The target is a CYTH domain-containing protein from unclassified Acidobacteriota: MALEQEVKLSYATVEAARQAVHTAGGRLAVSRRLLDDRFFDTADMRLRREAQALRVRQDGGLAILTWKGPPQAGEVKTREEIETGCTDVHELVALLGALGYVPCFRAQKYREEYAIGTAVVTVDETPFAVFVEIEAPPAAIGEVAVGLGRTPADYEIASYVTLWRRWCAAHDRPFGDMVFAPAVTPAP

The starting design is a 66-residue minibinder: GISEEELKEQVDEVLEMLEKFAGWPATDTIRSLLIEYIIWLYENLPEGEKISAEEVYEKFLDHIEP

The site includes a helical stretch of the target around Arg48, Arg49 and Glu50, a loop from Pro70 to Glu75 with Arg79 nearby, and a segment from Ile157 to Arg166. The binder meets the first with residues 22 to 30, the loop with its second and third helices, and the last with its C-terminal end. All structures here are computed, and every change in binding is a prediction rather than a measurement.

## Round 1

What happens when I30M, L33I, D62N and E65I are made together? The variant scores far below the starting design. Met30 and Ile33 keep the old nonpolar contacts, but the binder gives up its salt bridges from Asp62 to target Arg166 and from Glu65 to target Arg48. Removing acids beside these arginines may be costly, though no single mutation can be blamed.

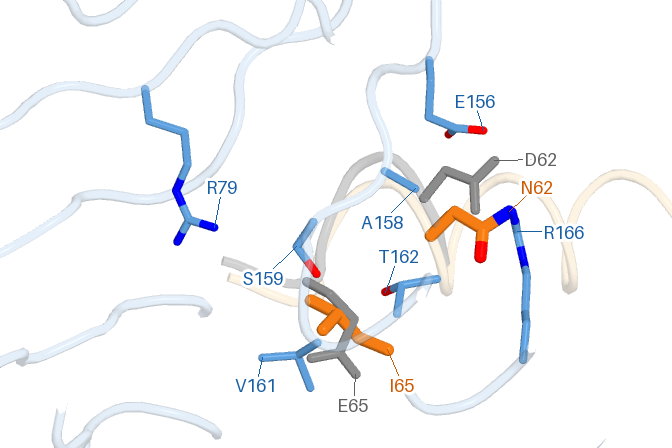
E65I and D62N near target Glu156, Val161, Thr162 and Arg166, with old side chains gray, new ones orange and target residues blue. These views use one predicted model apiece and draw its polar contacts as dashes; a bond that most other predictions lack is treated as absent in the text.

## Round 2

How does the starting design take L33Y, L61N, D62N and E65K? It is predicted to bind far worse. No reliable pose emerges, so the new contacts are unknown. Lys65 puts a positive charge where the binder's glutamate paired with target Arg48, which could be repulsive.

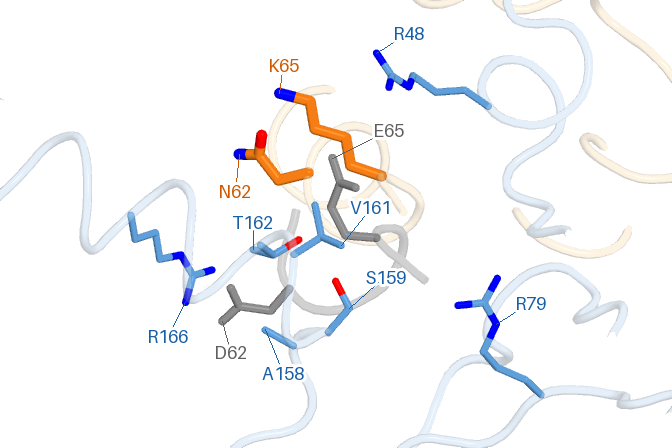
E65K and D62N with target Arg48, Arg79, Ser159 and Arg166.

## Round 3

What about F21I with D62G? The pair scores above the starting design and becomes the best design so far. Binder position 21 makes no lasting contact either way. Gly62 gives up the salt bridge to target Arg166, but also takes a negative charge away from target Glu156. The binder's tail shifts, with Glu65 leaving target Arg48 and Lys77 for Thr162 and Arg165. Glycine's small size and flexibility may allow this, although F21I could contribute.

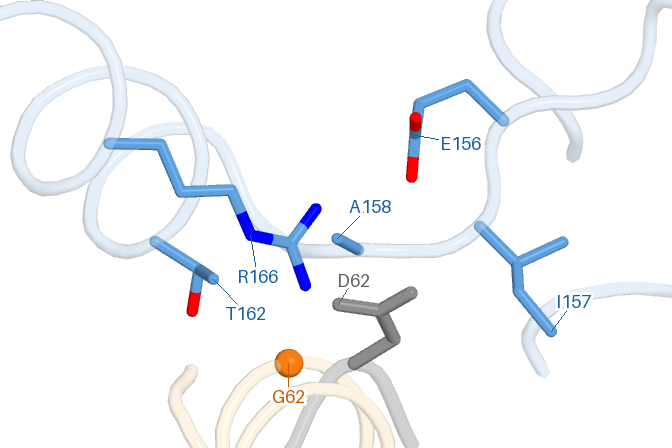
D62G with target Glu156, Ile157, Ala158, Thr162 and Arg166.

## Round 4

Where do P25Q, L61N, I64R and P66Y take this new design? They are predicted to make it bind far worse, and the complex cannot be modelled with confidence. Binder Pro25 had rested on target Met45, Arg48 and Arg49, Ile64 on Pro71, and Pro66 on Phe39 and Ala53. Polar or larger replacements may fit these spots poorly.

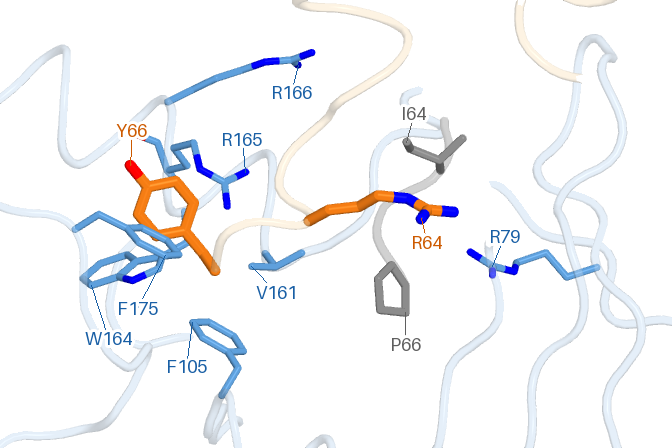
P66Y and I64R laid onto the earlier design's pose, with target Arg79, Phe105, Val161 and Trp164.

## Round 5

What comes of E36N, L61A, E65D and P66V? This variant scores below the best design so far. Binder Asp65 still pairs with target Arg165 but loses the hydrogen bonds to Ser159 and Thr162. Val66 covers target Phe39 and Ala53 without proline's backbone bond to Ser159. Positions 36 and 61 only graze the target, so a loosened tail is the likelier cause.

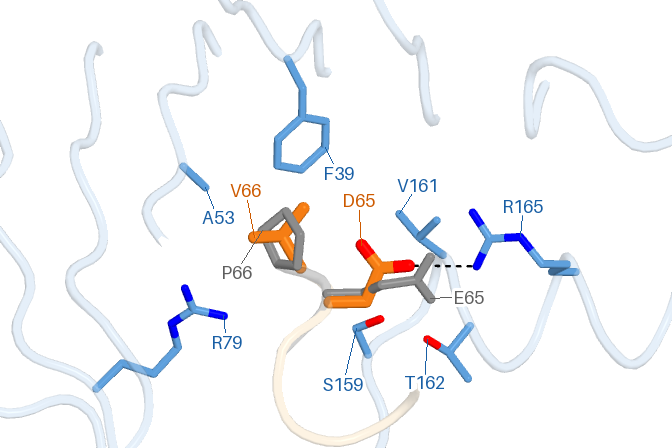
E65D and P66V with target Phe39, Ala53, Ser159, Thr162 and Arg165.

## Round 6

What do I30N and E65Q do? Together they are predicted to bind far worse than the best design so far. Binder Asn30 trades nonpolar contact with target Ala51 for a hydrogen bond to the Arg48 backbone. Gln65 keeps bonds to target Ser159 and Thr162 but, being neutral, cannot form the Arg165 salt bridge. Either loss could matter.

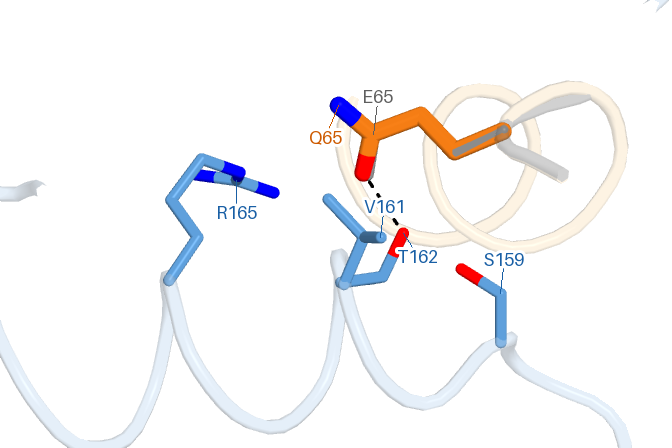
E65Q with target Ser159, Val161, Thr162 and Arg165.

## Round 7

How do W40N, E58N, L61F and I64H fare? They score far below the best design so far, and the binder's placement is uncertain. Its Trp40 had lain against target Ala73 and Gly74, and Ile64 against Pro71. A small amide and a polar ring may be poor substitutes on these surfaces.

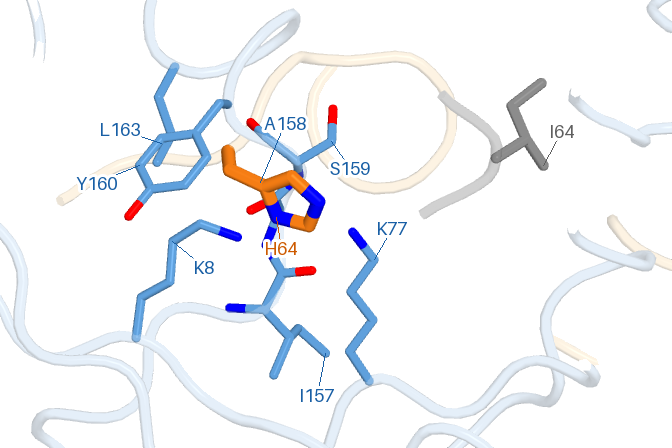
I64H laid onto the earlier design's pose, with target Lys77, Ile157, Ser159 and Tyr160.

## Round 8

And G23E, W40L, L61E and G62H? Predicted binding is far worse, with no dependable structure to inspect. Two binder glycines gain side chains, one beside target Arg48 and one beside Ile157 to Ser159, while position 40 loses its aromatic ring. Crowding or lost flexibility is plausible, but unproven.

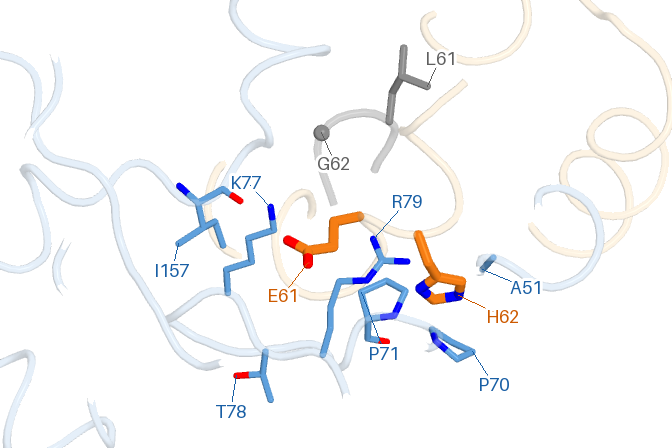
G62H and L61E laid onto the earlier design's pose, with target Pro70, Pro71, Arg79 and Ile157.

## Round 9

What follows from W40Y with G62D? The pair scores below the best design so far. Binder Tyr40 keeps the ring contact and adds hydrogen bonds to the backbone of target Gly74 and Glu75. Asp62 regains its salt bridge to target Arg166, but binder Glu65 loses its bond to Thr162. Read alongside round 3, this suggests that glycine suits position 62 better than aspartate does.

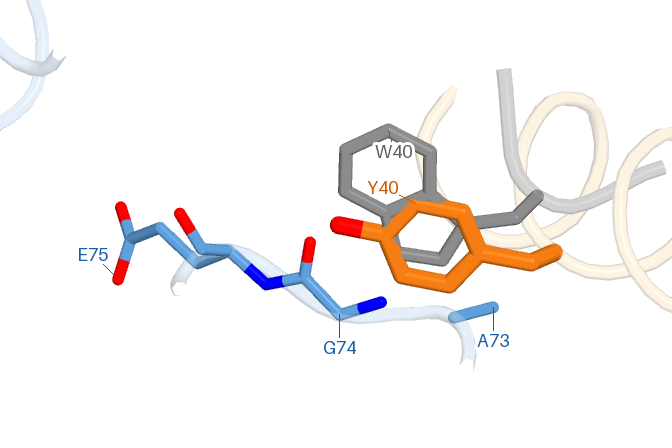
W40Y with target Ala73, Gly74 and Glu75.

## Round 10

What is the effect of A22I, I30V, K59R and E65S? The variant is predicted to bind far worse than the best design so far. Binder positions 22 and 23 lose their backbone bonds to target Arg48, and the shorter Val30 no longer sits on Ala51. Ser65 bonds to target Thr162 but has no charge for Arg165. Several anchors go at once, so the cost cannot be divided among them.

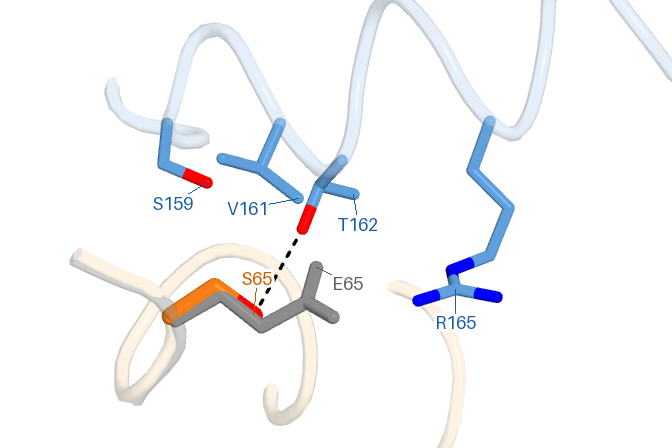
E65S with target Ser159, Val161, Thr162 and Arg165.

## Round 11

How do W24Q and K59D compare with the best design so far? They score below it. Binder Trp24 had lain against target Arg48, whereas Gln24 hydrogen-bonds to Arg49, and the backbone bonds from positions 22 and 23 to Arg48 disappear. Asp59 only brushes target Arg166. An aromatic ring, which can lie flat along an arginine, may help hold this loop in place.

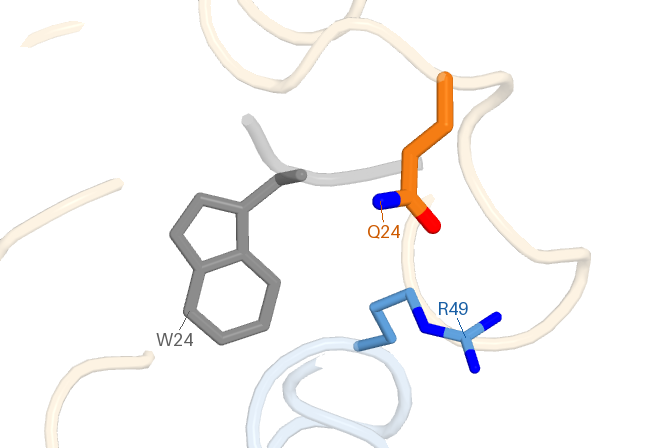
W24Q with target Arg49, the old binder laid onto the new pose.

## Round 12

What if W40Y is paired with E65D? Predicted binding is about the same, and neither mutation is carried forward. Binder Tyr40 again bonds to the target loop's backbone, and this time Asp65 keeps glutamate's contacts, including Thr162 and Arg165. Both swaps seem tolerable, though their effects could cancel. That points toward G62D in round 9, and away from E65D alone in round 5.

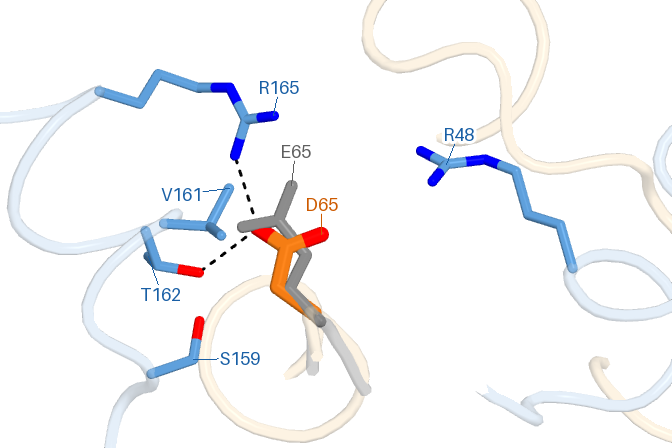
E65D with target Arg48, Ser159, Val161, Thr162 and Arg165.

## Round 13

What do I30K, L33V, H63Q and E65W bring? The result scores far below the best design so far and yields no trustworthy pose. The binder now has a charge at the position that met target Ala51, a shorter side chain for Pro70, and a bulky neutral ring in place of Arg165's acidic partner. The part played by H63Q cannot be read from this mixture.

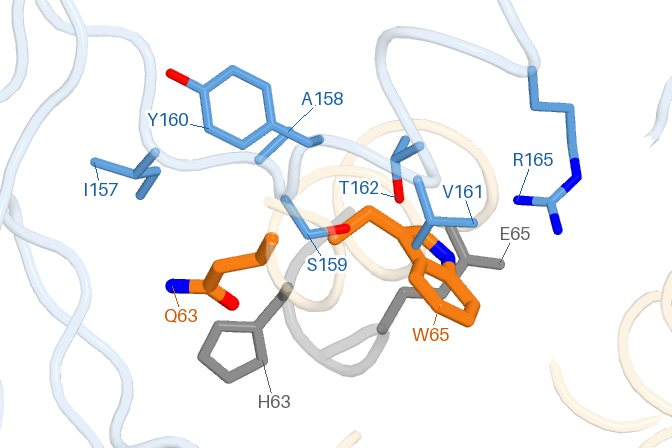
E65W and H63Q laid onto the earlier design's pose, with target Ile157, Ser159, Thr162 and Arg165.

## Round 14

How does the design respond to G62L and H63I? It is predicted to bind far worse. Binder Leu62 gains contact with target Ala158 and Arg166, but Ile63 makes little of histidine's contact with Pro71 to Ala73. Binder Glu65 loses its bond to target Thr162, as in round 9, which hints that a side chain at position 62 disturbs the tail.

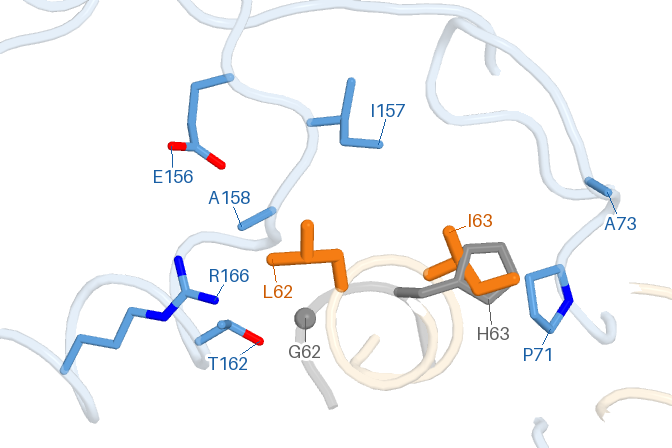
G62L and H63I with target Pro71, Ala73, Ile157, Ala158 and Arg166.

## Round 15

Where do G23W and P66I land? They score below the best design so far. Binder Trp23 keeps the backbone bond to target Arg48, and Ile66 still covers Phe39 and Ala53. However, positions 64 to 66 lose backbone bonds to target Arg79 and Ser159. As in round 5, proline's rigid ring may be what sets the tail's shape.

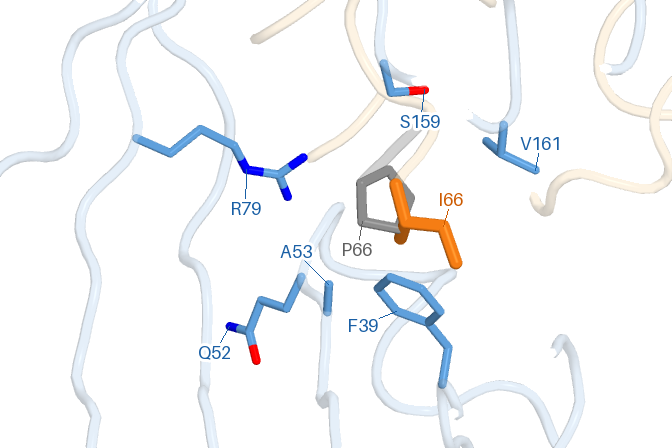
P66I with target Phe39, Ala53, Arg79 and Ser159.

## Round 16

What happens with W24Y, I39K, W40Y and H63Q? The variant is predicted to bind better and becomes the best design so far. Binder Tyr24 keeps a ring on target Arg48, Lys39 makes no lasting contact, and Tyr40 bonds to the Gly74 and Glu75 backbone. Gln63 lies against target Pro71 and Ile157, with hydrogen bonds to Arg79 and the Ile157 backbone. These added bonds may explain the gain, but the mutations share the credit, and H63Q was also present in round 13.

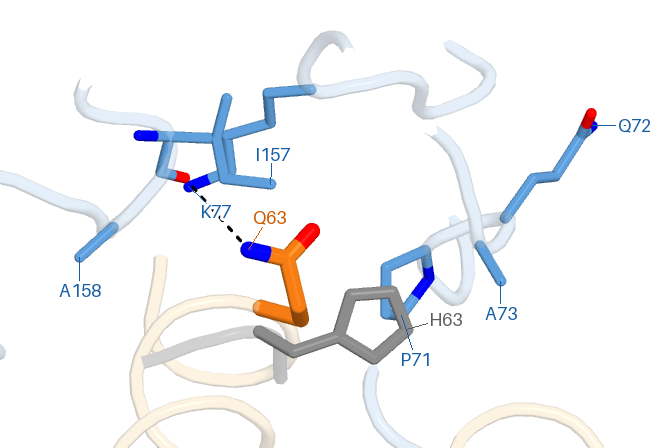
H63Q with target Pro71, Gln72, Ala73, Lys77 and Ile157.

## Round 17

What do P25I and I30V do to this design? It now scores far below the best design so far. Binder Ile25 keeps contact with target Arg49 but leaves Met45 and Arg48, and Val30 again misses Ala51. Hydrogen bonds from binder positions 40, 61 and 63 also go, suggesting that this patch helps seat the whole binder.

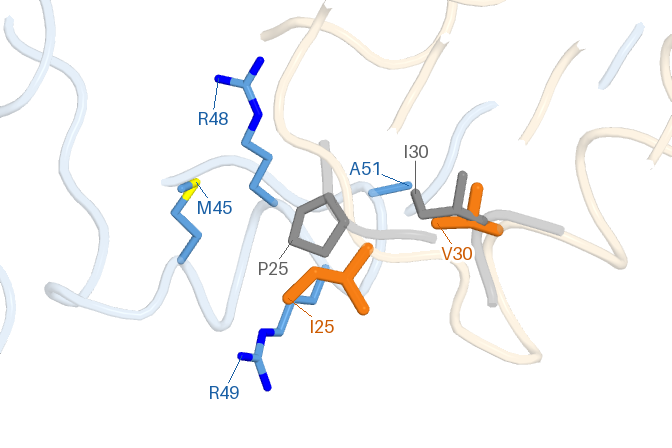
P25I and I30V with target Met45, Arg48, Arg49 and Ala51.

## Round 18

How do K8E, T29V, L45P and Q63L turn out? Predicted binding is worse than for the best design so far. Binder positions 8 and 45 lie off the interface, though they could affect the fold. Val29 still touches target Glu50, and Leu63 still touches Pro71 and Ile157, but both lose their hydrogen bonds. Shape alone seems insufficient in at least one of these places.

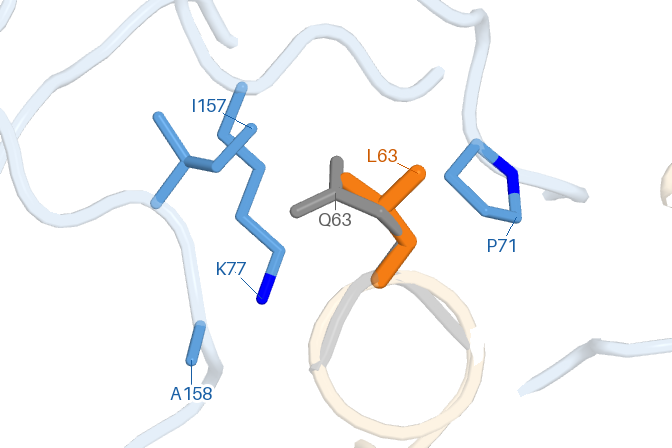
Q63L with target Pro71, Lys77, Ile157 and Ala158.

## What the target wants

The best design overall comes from round 16 and carries F21I, W24Y, I39K, W40Y, D62G and H63Q. It is predicted to bind far better than the start, with a confidently modelled interface.

Its sequence is: GISEEELKEQVDEVLEMLEKIAGYPATDTIRSLLIEYIKYLYENLPEGEKISAEEVYEKFLGQIEP

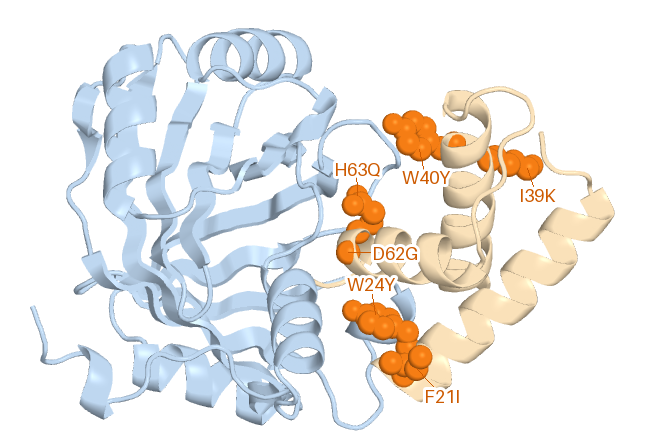
The whole final complex, with the target pale blue, the binder pale orange and side chains that differ from the start as orange spheres.

Mutations always came in groups, so these preferences are inferences. In the binder's tail, the predictions favor glycine at 62, close against target Ser159, and glutamine at 63, bonding to the Ile157 backbone. They favor isoleucine at 64 on target Ala51 and Pro71, an acid at 65 for Arg165 and Thr162, and proline at 66 on Phe39 and Ala53.

Elsewhere on the binder, they favor an aromatic ring at 24 and proline at 25 against target Arg48, threonine at 29 for Glu50, isoleucine at 30 on Ala51, and leucine at 33 on Pro70. Position 40 suits an aromatic ring over target Ala73 and Gly74, with tyrosine adding bonds to that loop's backbone.

The predictions argue against a side chain at binder position 62, a purely nonpolar one at 63, a neutral or positive one at 65, a shorter or polar one at 30, and replacing either interface proline. A new contact is unlikely to pay if it disturbs the hydrogen bonds that hold the tail.